# Design review of a minibinder against a bAvd-like protein

The target is a bAvd-like domain-containing protein from Pseudomonadota.

Target sequence: MALSTNLPIYKDTYDLTLLVKRLVSNFRRSFRSHGVKLDEECLELALLIYRANVAHDKRPHLNQLLERLQVVNILLRQSHDLQLISRAQYAQAIKLTGEIGKQATGWRNASPAA

Starting binder sequence: HESFEEASERRHLRAAKRLAREALRKLKDSGGNLSPDERKEFRGAAQFAAAFVFGLDPSGLTFEERKRILEEVMAR

Modelled complex:
């Protein structure tokens, strides 16, 4: 819980961004743009957590977070199918996105409905 | 010739600068007397920068530490 001043989701998202950065650093050159997209989508998750944290109406940002999280899941699956990451690396990454998704859903359920 | 890692760090820094610029502007415009919403924004910007630019634990930061982090973001 060293990074979780507001929410555990922040720690899991930070851990995901570090993992993805290490994975993408090893992608073969022909998949550089795919790796950049994956890295950029992970940064967007962090920004959406920031927006949800500071907003009065959190639900739109949490909905967007869950949507972009599915884009990350797709890019991770593609990374595995293209043999850019191992099954173990894929499992590690999907464990993190799964925890982020659970926490975002719980946070949304705890937020006032429009 | 920029590596993937350098480009990624630059993107994180650019995002952190956008948040920091707005937070510091509001601090200046308020004469140091931020509203509750502005204090939340200031804290959030500093937490983001601490975590994703500097690799620091954002928990337990004082106001002065947050200000220093945001100023360092702008100086980079």
């Amino acid at each position: 819980m060293a990074l979780s001043t507001n929410l555990p989701i922040y720690k899991d998202t930070y851990d995901l961004t570090l993992l993805v950065k290490r994975l993408v650093s090893n992608f073969r050159r022909s998949f550089r743009s795919h790796g950049v997209k994956l890295d950029e989508e992970c940064l967007e998750l962090a920004l959406l957590i920031y927006r949800a944290n500071v907003a009065h109406d959190k639900r739109p940002h949490l909905n967007q977070l869950l949507e972009r999280l599915q884009v990350v899941n797709i890019l991770l699956r593609q990374s595995h199918d293209l043999q850019l990451i191992s099954r173990a690396q894929y499992a590690q990454a999907i464990k993190l996105t799964g925890e982020i998704g659970k926490q975002a859903t719980g946070w949304r359920n705890a937020s006032p409905a429009a | 010739h920029e590596s993937f890692e350098e480009a990624s760090e630059r993107r994180h820094l650019r995002a952190a600068k956008r948040l920091a610029r707005e937070a510091l502007r509001k601090l200046k415009d308020s004469g140091g007397n931020l509203s509750p919403d502005e204090r939340k924004e200031f804290r959030g910007a500093a937490q983001f920068a601490a975590a994703f630019v500097f690799g620091l634990d954002p928990s337990g930061l004082t106001f002065e530490e947050r200000k220093r982090i945001l100023e360092e973001v702008m100086a980079r």

All structures and binding effects described here are computed, and would need experiments to confirm them.

1. If we introduce P58L, predicted binding holds about steady. P58, in a binder loop, rests against target T5, while leucine finds no lasting partner there. The proline contact therefore seems to contribute little. The starting design remains the baseline.

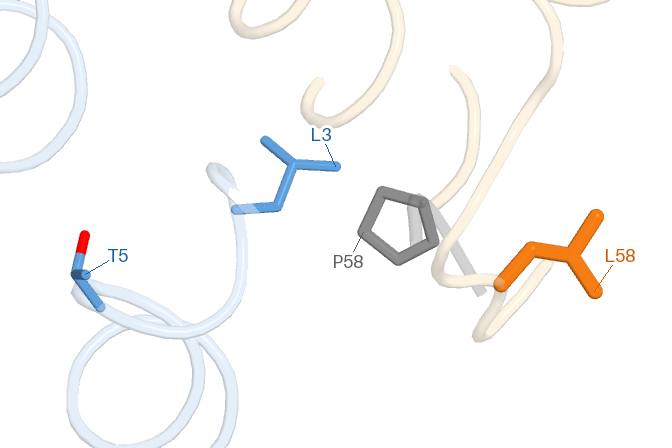
P58L is shown near target L3 and T5, with the old side chain in gray, the new one in orange and target residues in blue. Each close-up shows one of several predicted models, with close polar atoms joined by dashes; some don't hold up in repeat predictions, and the text doesn't count them.

2. R11I/S59D, compared with the baseline, is predicted to reduce affinity sharply. R11, in the binder's first helix, forms a salt bridge with target D39 and lies against target E40, while binder loop residue S59 touches target T5. The variant cannot be placed reliably on the target. Isoleucine has no charge to offer the acidic patch, a plausible cause, although the two mutations are not separated. Neither is kept.

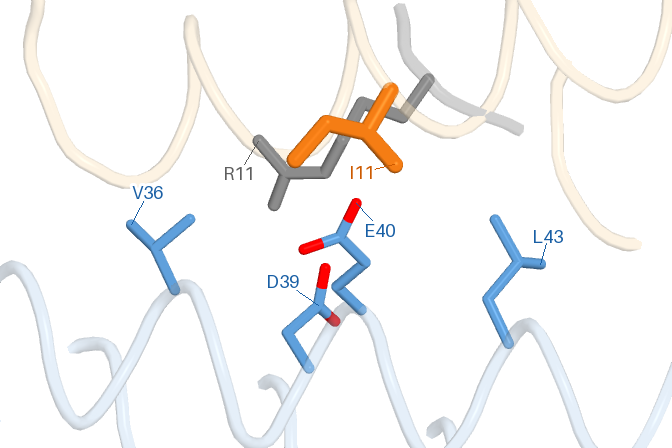
R11I is shown with target V36, D39, E40 and L43.

3. In models of the complex, the F4E variant binds far less favorably than the baseline. F4, near the start of the first helix, nestles among target K21, V24, S25, V36 and D39. With glutamate, no dependable binding mode emerges. The likely problem is that a charge replaces a ring covering the target's valines, close to an already negative aspartate. F4 stays.

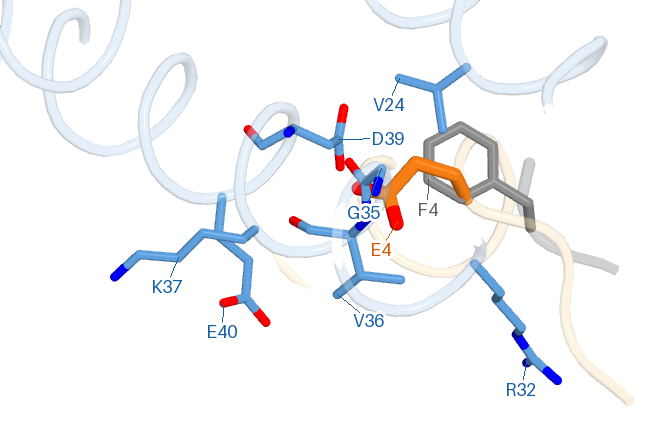
F4E is laid onto the baseline pose, beside target V24, R32, V36 and D39.

4. With E5N, the binder is expected to hold the target less firmly. E5 in the first helix only grazes target S25, and asparagine makes similarly faint contact with target K21 and S25. Elsewhere, binder K40 gains a hydrogen bond to the backbone of target N53. These contacts do not explain the loss, and the mutation is dropped.

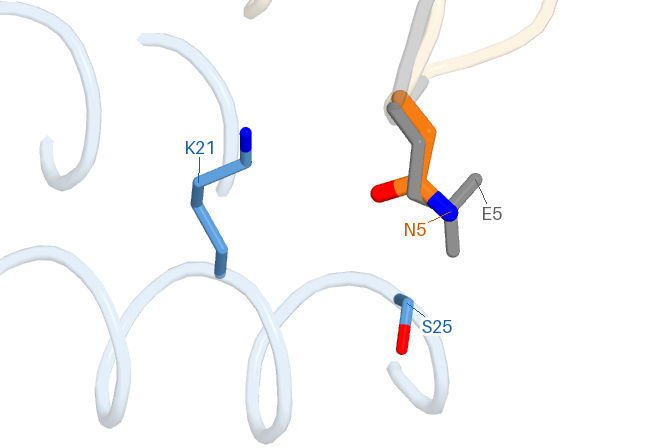
E5N is shown with target K21 and S25.

5. Variant F4Y/E41Y, modelled against the target, shows a large loss in affinity. Binder F4 sits against target V24 and V36, whereas E41, in the binder's second helix, only brushes target Y50 and V54. The variant's placement is uncertain. An added hydroxyl may be hard to bury at position 4, or a bulky ring may crowd position 41, and the trial cannot tell which. Both are discarded.

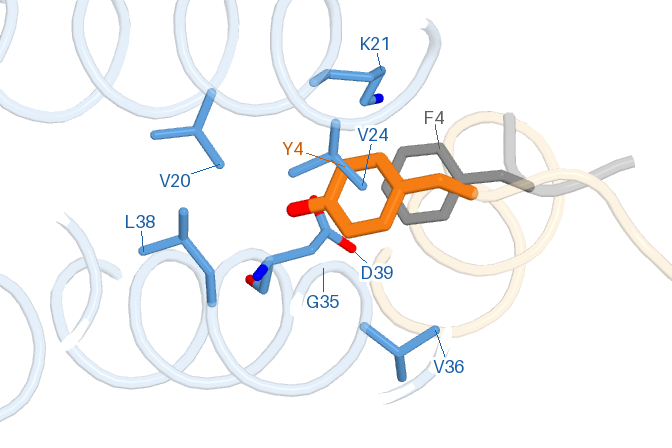
F4Y is laid onto the baseline pose, among target K21, V24, G35, V36 and D39.

6. In the F52V/L56T variant, predicted recognition of the target is much poorer. F52 in the second helix lies against target Y10, Y14 and A46, but valine makes only glancing contact with target K21 and A46. In the binder loop, L56 has no stable partner, and threonine just reaches target Y14. The backbone of binder G55 gains a hydrogen bond to that tyrosine, while binder F4 loses target K21. Lost aromatic packing is the likeliest cause, though F52V is not tested alone. The baseline stands.

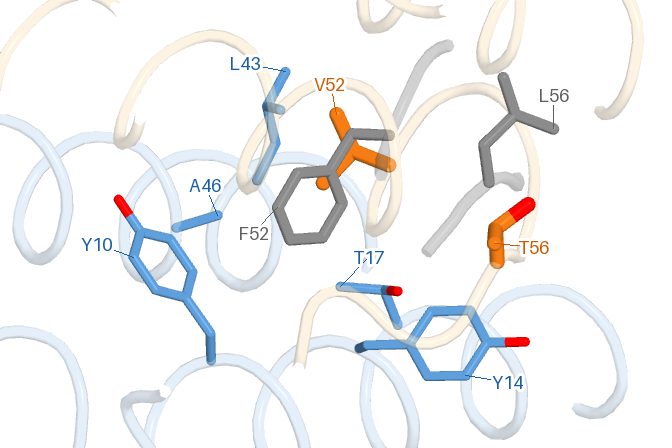
F52V/L56T is shown with target Y10, Y14, T17, L43 and A46.

7. If we introduce E22R/S59E, the prediction is tighter binding. E22 in the first helix has no persistent contact, whereas the longer arginine hydrogen-bonds to target Y50. Binder loop position 59 trades target T5 for L7. Other binder residues adjust too: S8 meets target K21, Q47 hydrogen-bonds to target N53, and F48 gains target Y50 while losing L43. The new hydrogen bonds may account for the gain, but neither mutation can be credited alone. Both enter the baseline.

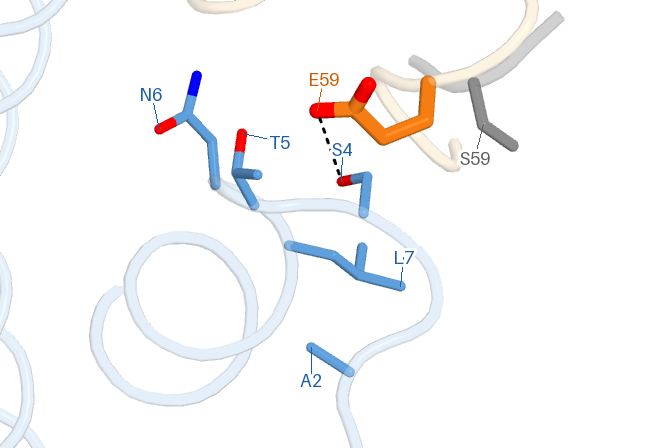
S59E is shown with target S4, T5, N6 and L7.

8. A45E, compared with the new baseline, is predicted to reduce affinity greatly. A45 in the second helix sits just within reach of target Y50, and the variant has no well-defined position on the target. There may be too little room beside the tyrosine for a longer side chain whose charge needs water around it. Alanine is retained.

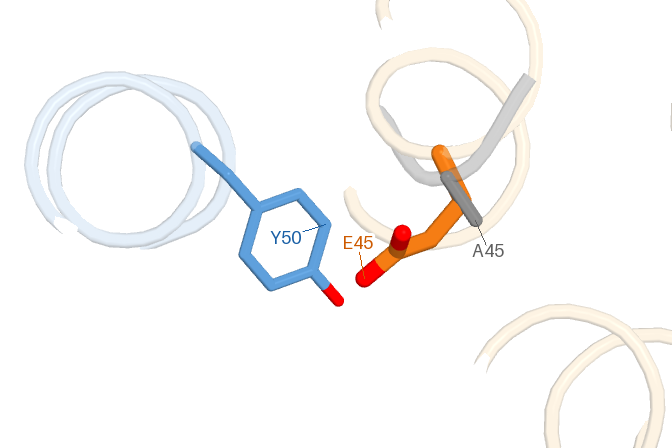
A45E is laid onto the baseline pose, next to target Y50.

9. In models of the complex, the E5D/L19E variant binds much less favorably than the baseline. Both positions are in the binder's first helix, where E5 contacts target S25 and L19 leans on target Y50. No trustworthy arrangement is found for the variant. Glutamate is probably a poor substitute for leucine against an aromatic ring, and aspartate may also weaken the helix. The effects cannot be separated, and the pair is dropped.

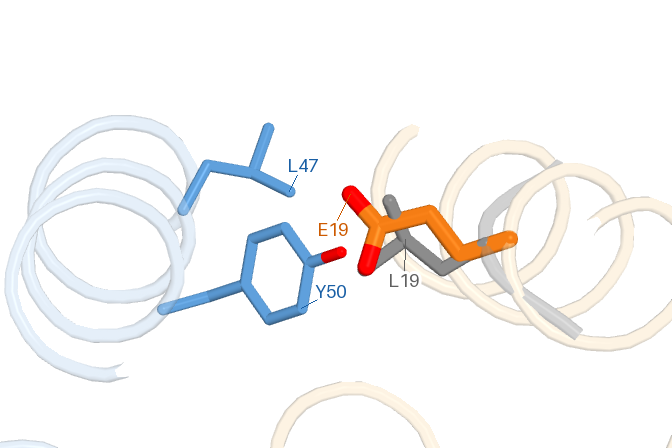
L19E is laid onto the baseline pose, beside target L47 and Y50.

10. With F48A, the binder is expected to hold the target far less firmly. F48 projects from the second helix onto target A46, L47 and Y50, and without its ring the complex is no longer modelled reliably. A methyl group presumably leaves this hydrophobic surface uncovered. As a single mutation, this points directly to the importance of F48, which stays.

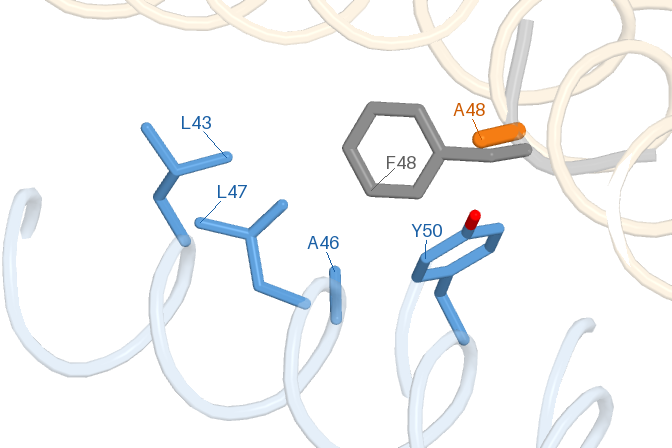
F48A is laid onto the baseline pose, with target L43, A46, L47 and Y50.

11. Variant R11T/E41M shows a large computed loss in affinity. Binder R11 gives up its salt bridge to target D39, and the short threonine only skims target E40 and L43. Methionine at binder position 41 stays as marginal to target Y50 and V54 as glutamate is. New hydrogen bonds, from the binder's E2 backbone to target R32 and from its S8 to target K21, do not make up the difference, and several packing contacts shift. As in trial 2, losing the arginine is a likely but unisolated cause. Neither mutation is kept.

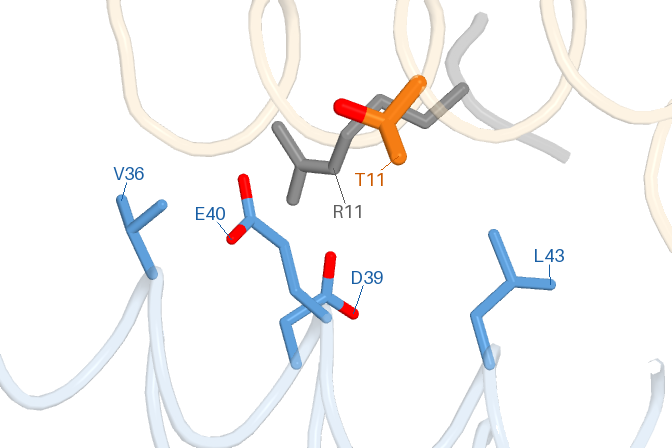
R11T is shown with target V36, D39, E40 and L43.

12. In the F52Y variant, predicted recognition of the target is far poorer. In the baseline, binder F52 fits among target Y10, T13, Y14 and A46. Tyrosine adds only a hydroxyl, yet the binding geometry becomes uncertain. Together with trial 6, this suggests a closely fitted site that needs a large nonpolar group and lacks room or a partner for a polar tip. F52 stays.

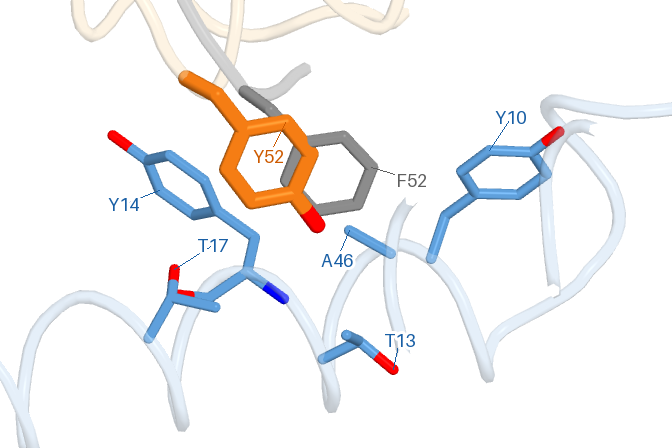
F52Y is shown with target Y10, T13, Y14, T17 and A46.

13. If we introduce S8E, the prediction is much looser binding. S8 in the first helix touches target K21 and hydrogen-bonds to target D39. The variant settles into no convincing position. Glutamate cannot donate that hydrogen bond, and it probably pushes both bulk and negative charge toward the aspartate. Serine is retained.

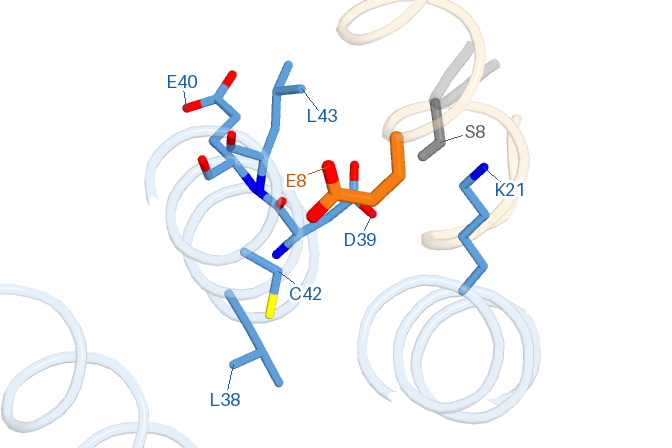
S8E is laid onto the baseline pose, among target K21, D39, C42 and L43.

14. R18T, compared with the baseline, is predicted to reduce affinity steeply. R18 in the first helix lies near the like charge of target R51, and threonine makes no consistent contact. Removing a repulsion would ordinarily help, so the contacts leave this result unexplained. Threonine's lower tendency to form helices is one possibility. The mutation is dropped.

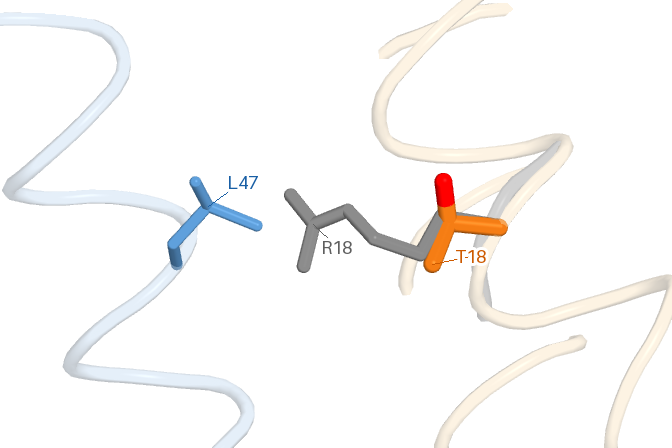
R18T is shown with target L47.

15. In models of the complex, the A7E variant binds more favorably than the baseline. A7 in the first helix has no regular partner, while glutamate reaches target R32 and forms a salt bridge. Binder E59 also gains a hydrogen bond to target T5. The benefit probably comes from adding a complementary charge at a position with no contact to sacrifice. A7E joins the baseline.

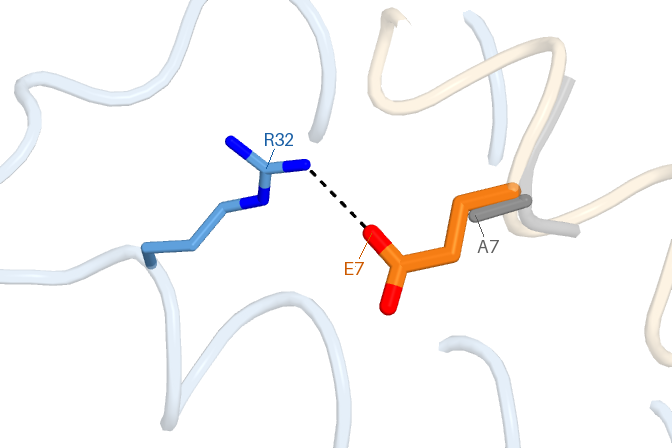
A7E is shown with target R32.

16. With F48M, the binder is expected to hold the target much less firmly. The ring of binder F48 covers target A46, L47 and Y50, and the methionine variant cannot be positioned with any certainty. Since alanine also fares badly, nonpolar character alone seems insufficient, and the site appears to need a broad, rigid ring. The baseline is unchanged.

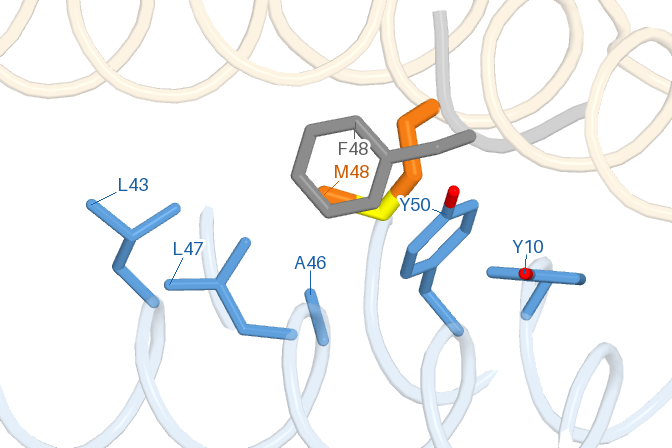
F48M is shown with target Y10, L43, A46, L47 and Y50.

17. Variant F4E, now modelled on the baseline carrying A7E/E22R/S59E, shows a large loss in affinity. Binder F4 contacts target K21, V24, S25, R32, V36 and D39. Glutamate keeps only the arginine, with which it forms a salt bridge, and binder E59 loses its hydrogen bond to target T5. Pairing with target R32 appears useful as an addition, as in trial 15, but seems unable to replace the ring's packing. F4 is kept.

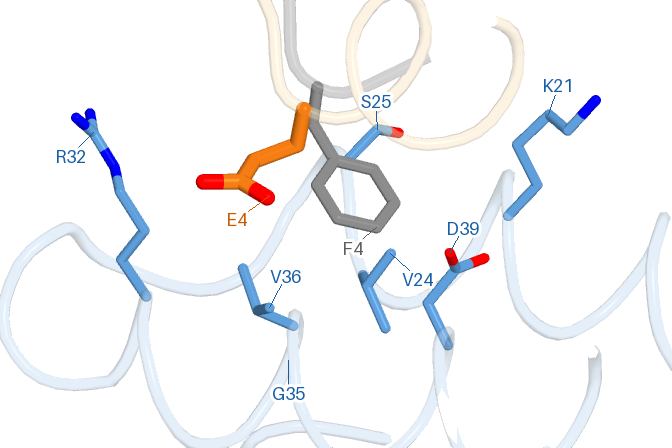
F4E is shown with target K21, V24, S25, R32, V36 and D39.

18. In the H12W variant, predicted recognition of the target is better. H12 in the first helix touches target T17 and L43. Tryptophan keeps both, extends to target K21, C42 and A46, and hydrogen-bonds to target D39. Nearby, binder S8 exchanges packing against target K21 for a hydrogen bond, binder R11 gains target L43, and binder F4 and E5 no longer lie against target S25. The indole seems to suit this mixed site, filling nonpolar space while offering its NH to the aspartate. H12W is carried forward.

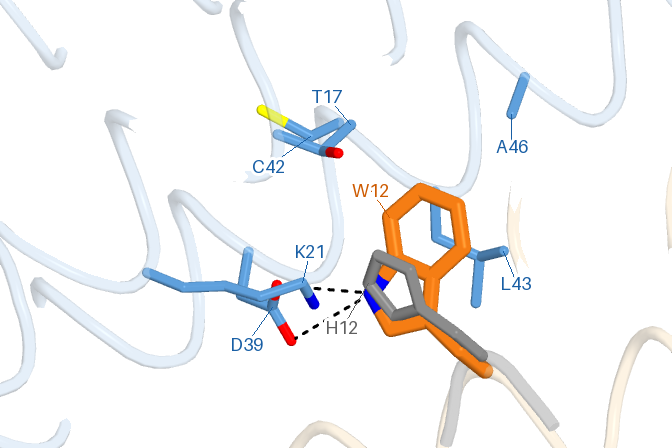
H12W is shown with target T17, K21, D39, C42, L43 and A46.

19. If we introduce E59R, predicted binding stays about the same. Glutamate and arginine at this binder loop position both rest against target L7, so the sign of the charge seems unimportant. This hints that the gain in trial 7 does not depend on a negative charge here. The baseline keeps E59.

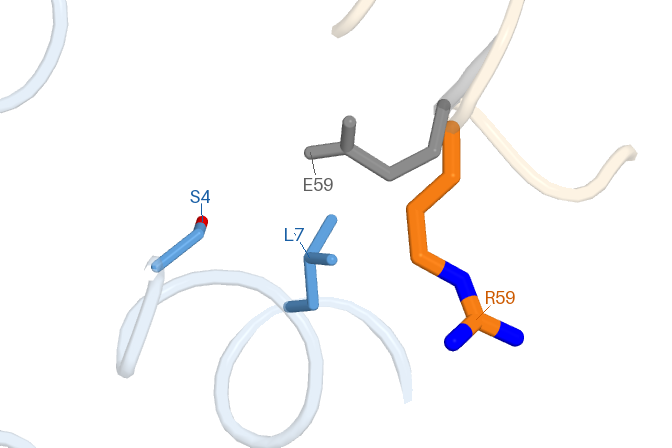
E59R is shown with target S4 and L7.

The best design is the one from trial 18, carrying A7E/H12W/E22R/S59E. It is predicted to bind far better than the starting design, and its interface is modelled with confidence.

Final binder sequence: HESFEEESERRWLRAAKRLARRALRKLKDSGGNLSPDERKEFRGAAQFAAAFVFGLDPEGLTFEERKRILEEVMAR

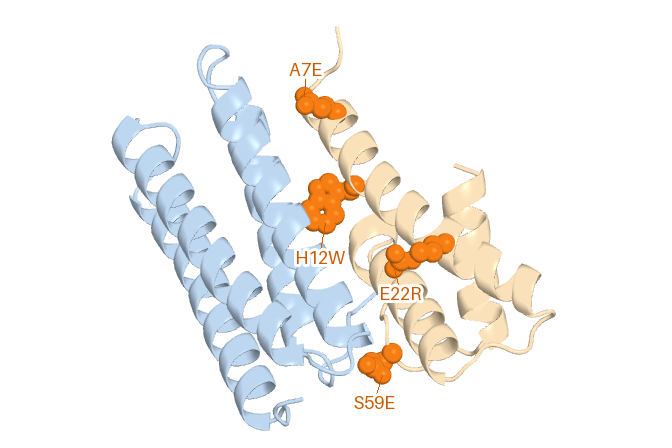
The final complex is shown with the target in pale blue, the binder in pale orange and the side chains that differ from the start as orange spheres.

Against this target, the predictions favor an aromatic core spread over two binder helices. F4 covers target V24 and V36, W12 fills the space around target T17, C42 and L43, F48 lies on target A46 and L47, and F52 fits beside target Y10 and Y14. Phenylalanine is preferred to every replacement tried at binder positions 4, 48 and 52, while position 12 benefits from the larger tryptophan.

Around that core, they favor matched polar partners. Target D39 is the focus, taking hydrogen bonds from binder S8 and W12 and a salt bridge from binder R11. Target Y50 is met by nonpolar binder L19 and a hydrogen bond from binder R22, although the evidence for positions 11, 19 and 22 comes only from paired mutations. Glutamate is favored at binder position 7, but its salt bridge to target R32 is not among the final model's contacts. Binder loop positions 58 and 59 look more tolerant.

The predictions argue against glutamate at binder positions 4, 8 and 45, and against trading a well-packed ring for a salt bridge. They also favor keeping binder E5 and R18, whose contacts understate their apparent value, and treating even conservative changes to the core, such as F52Y and F48M, with caution.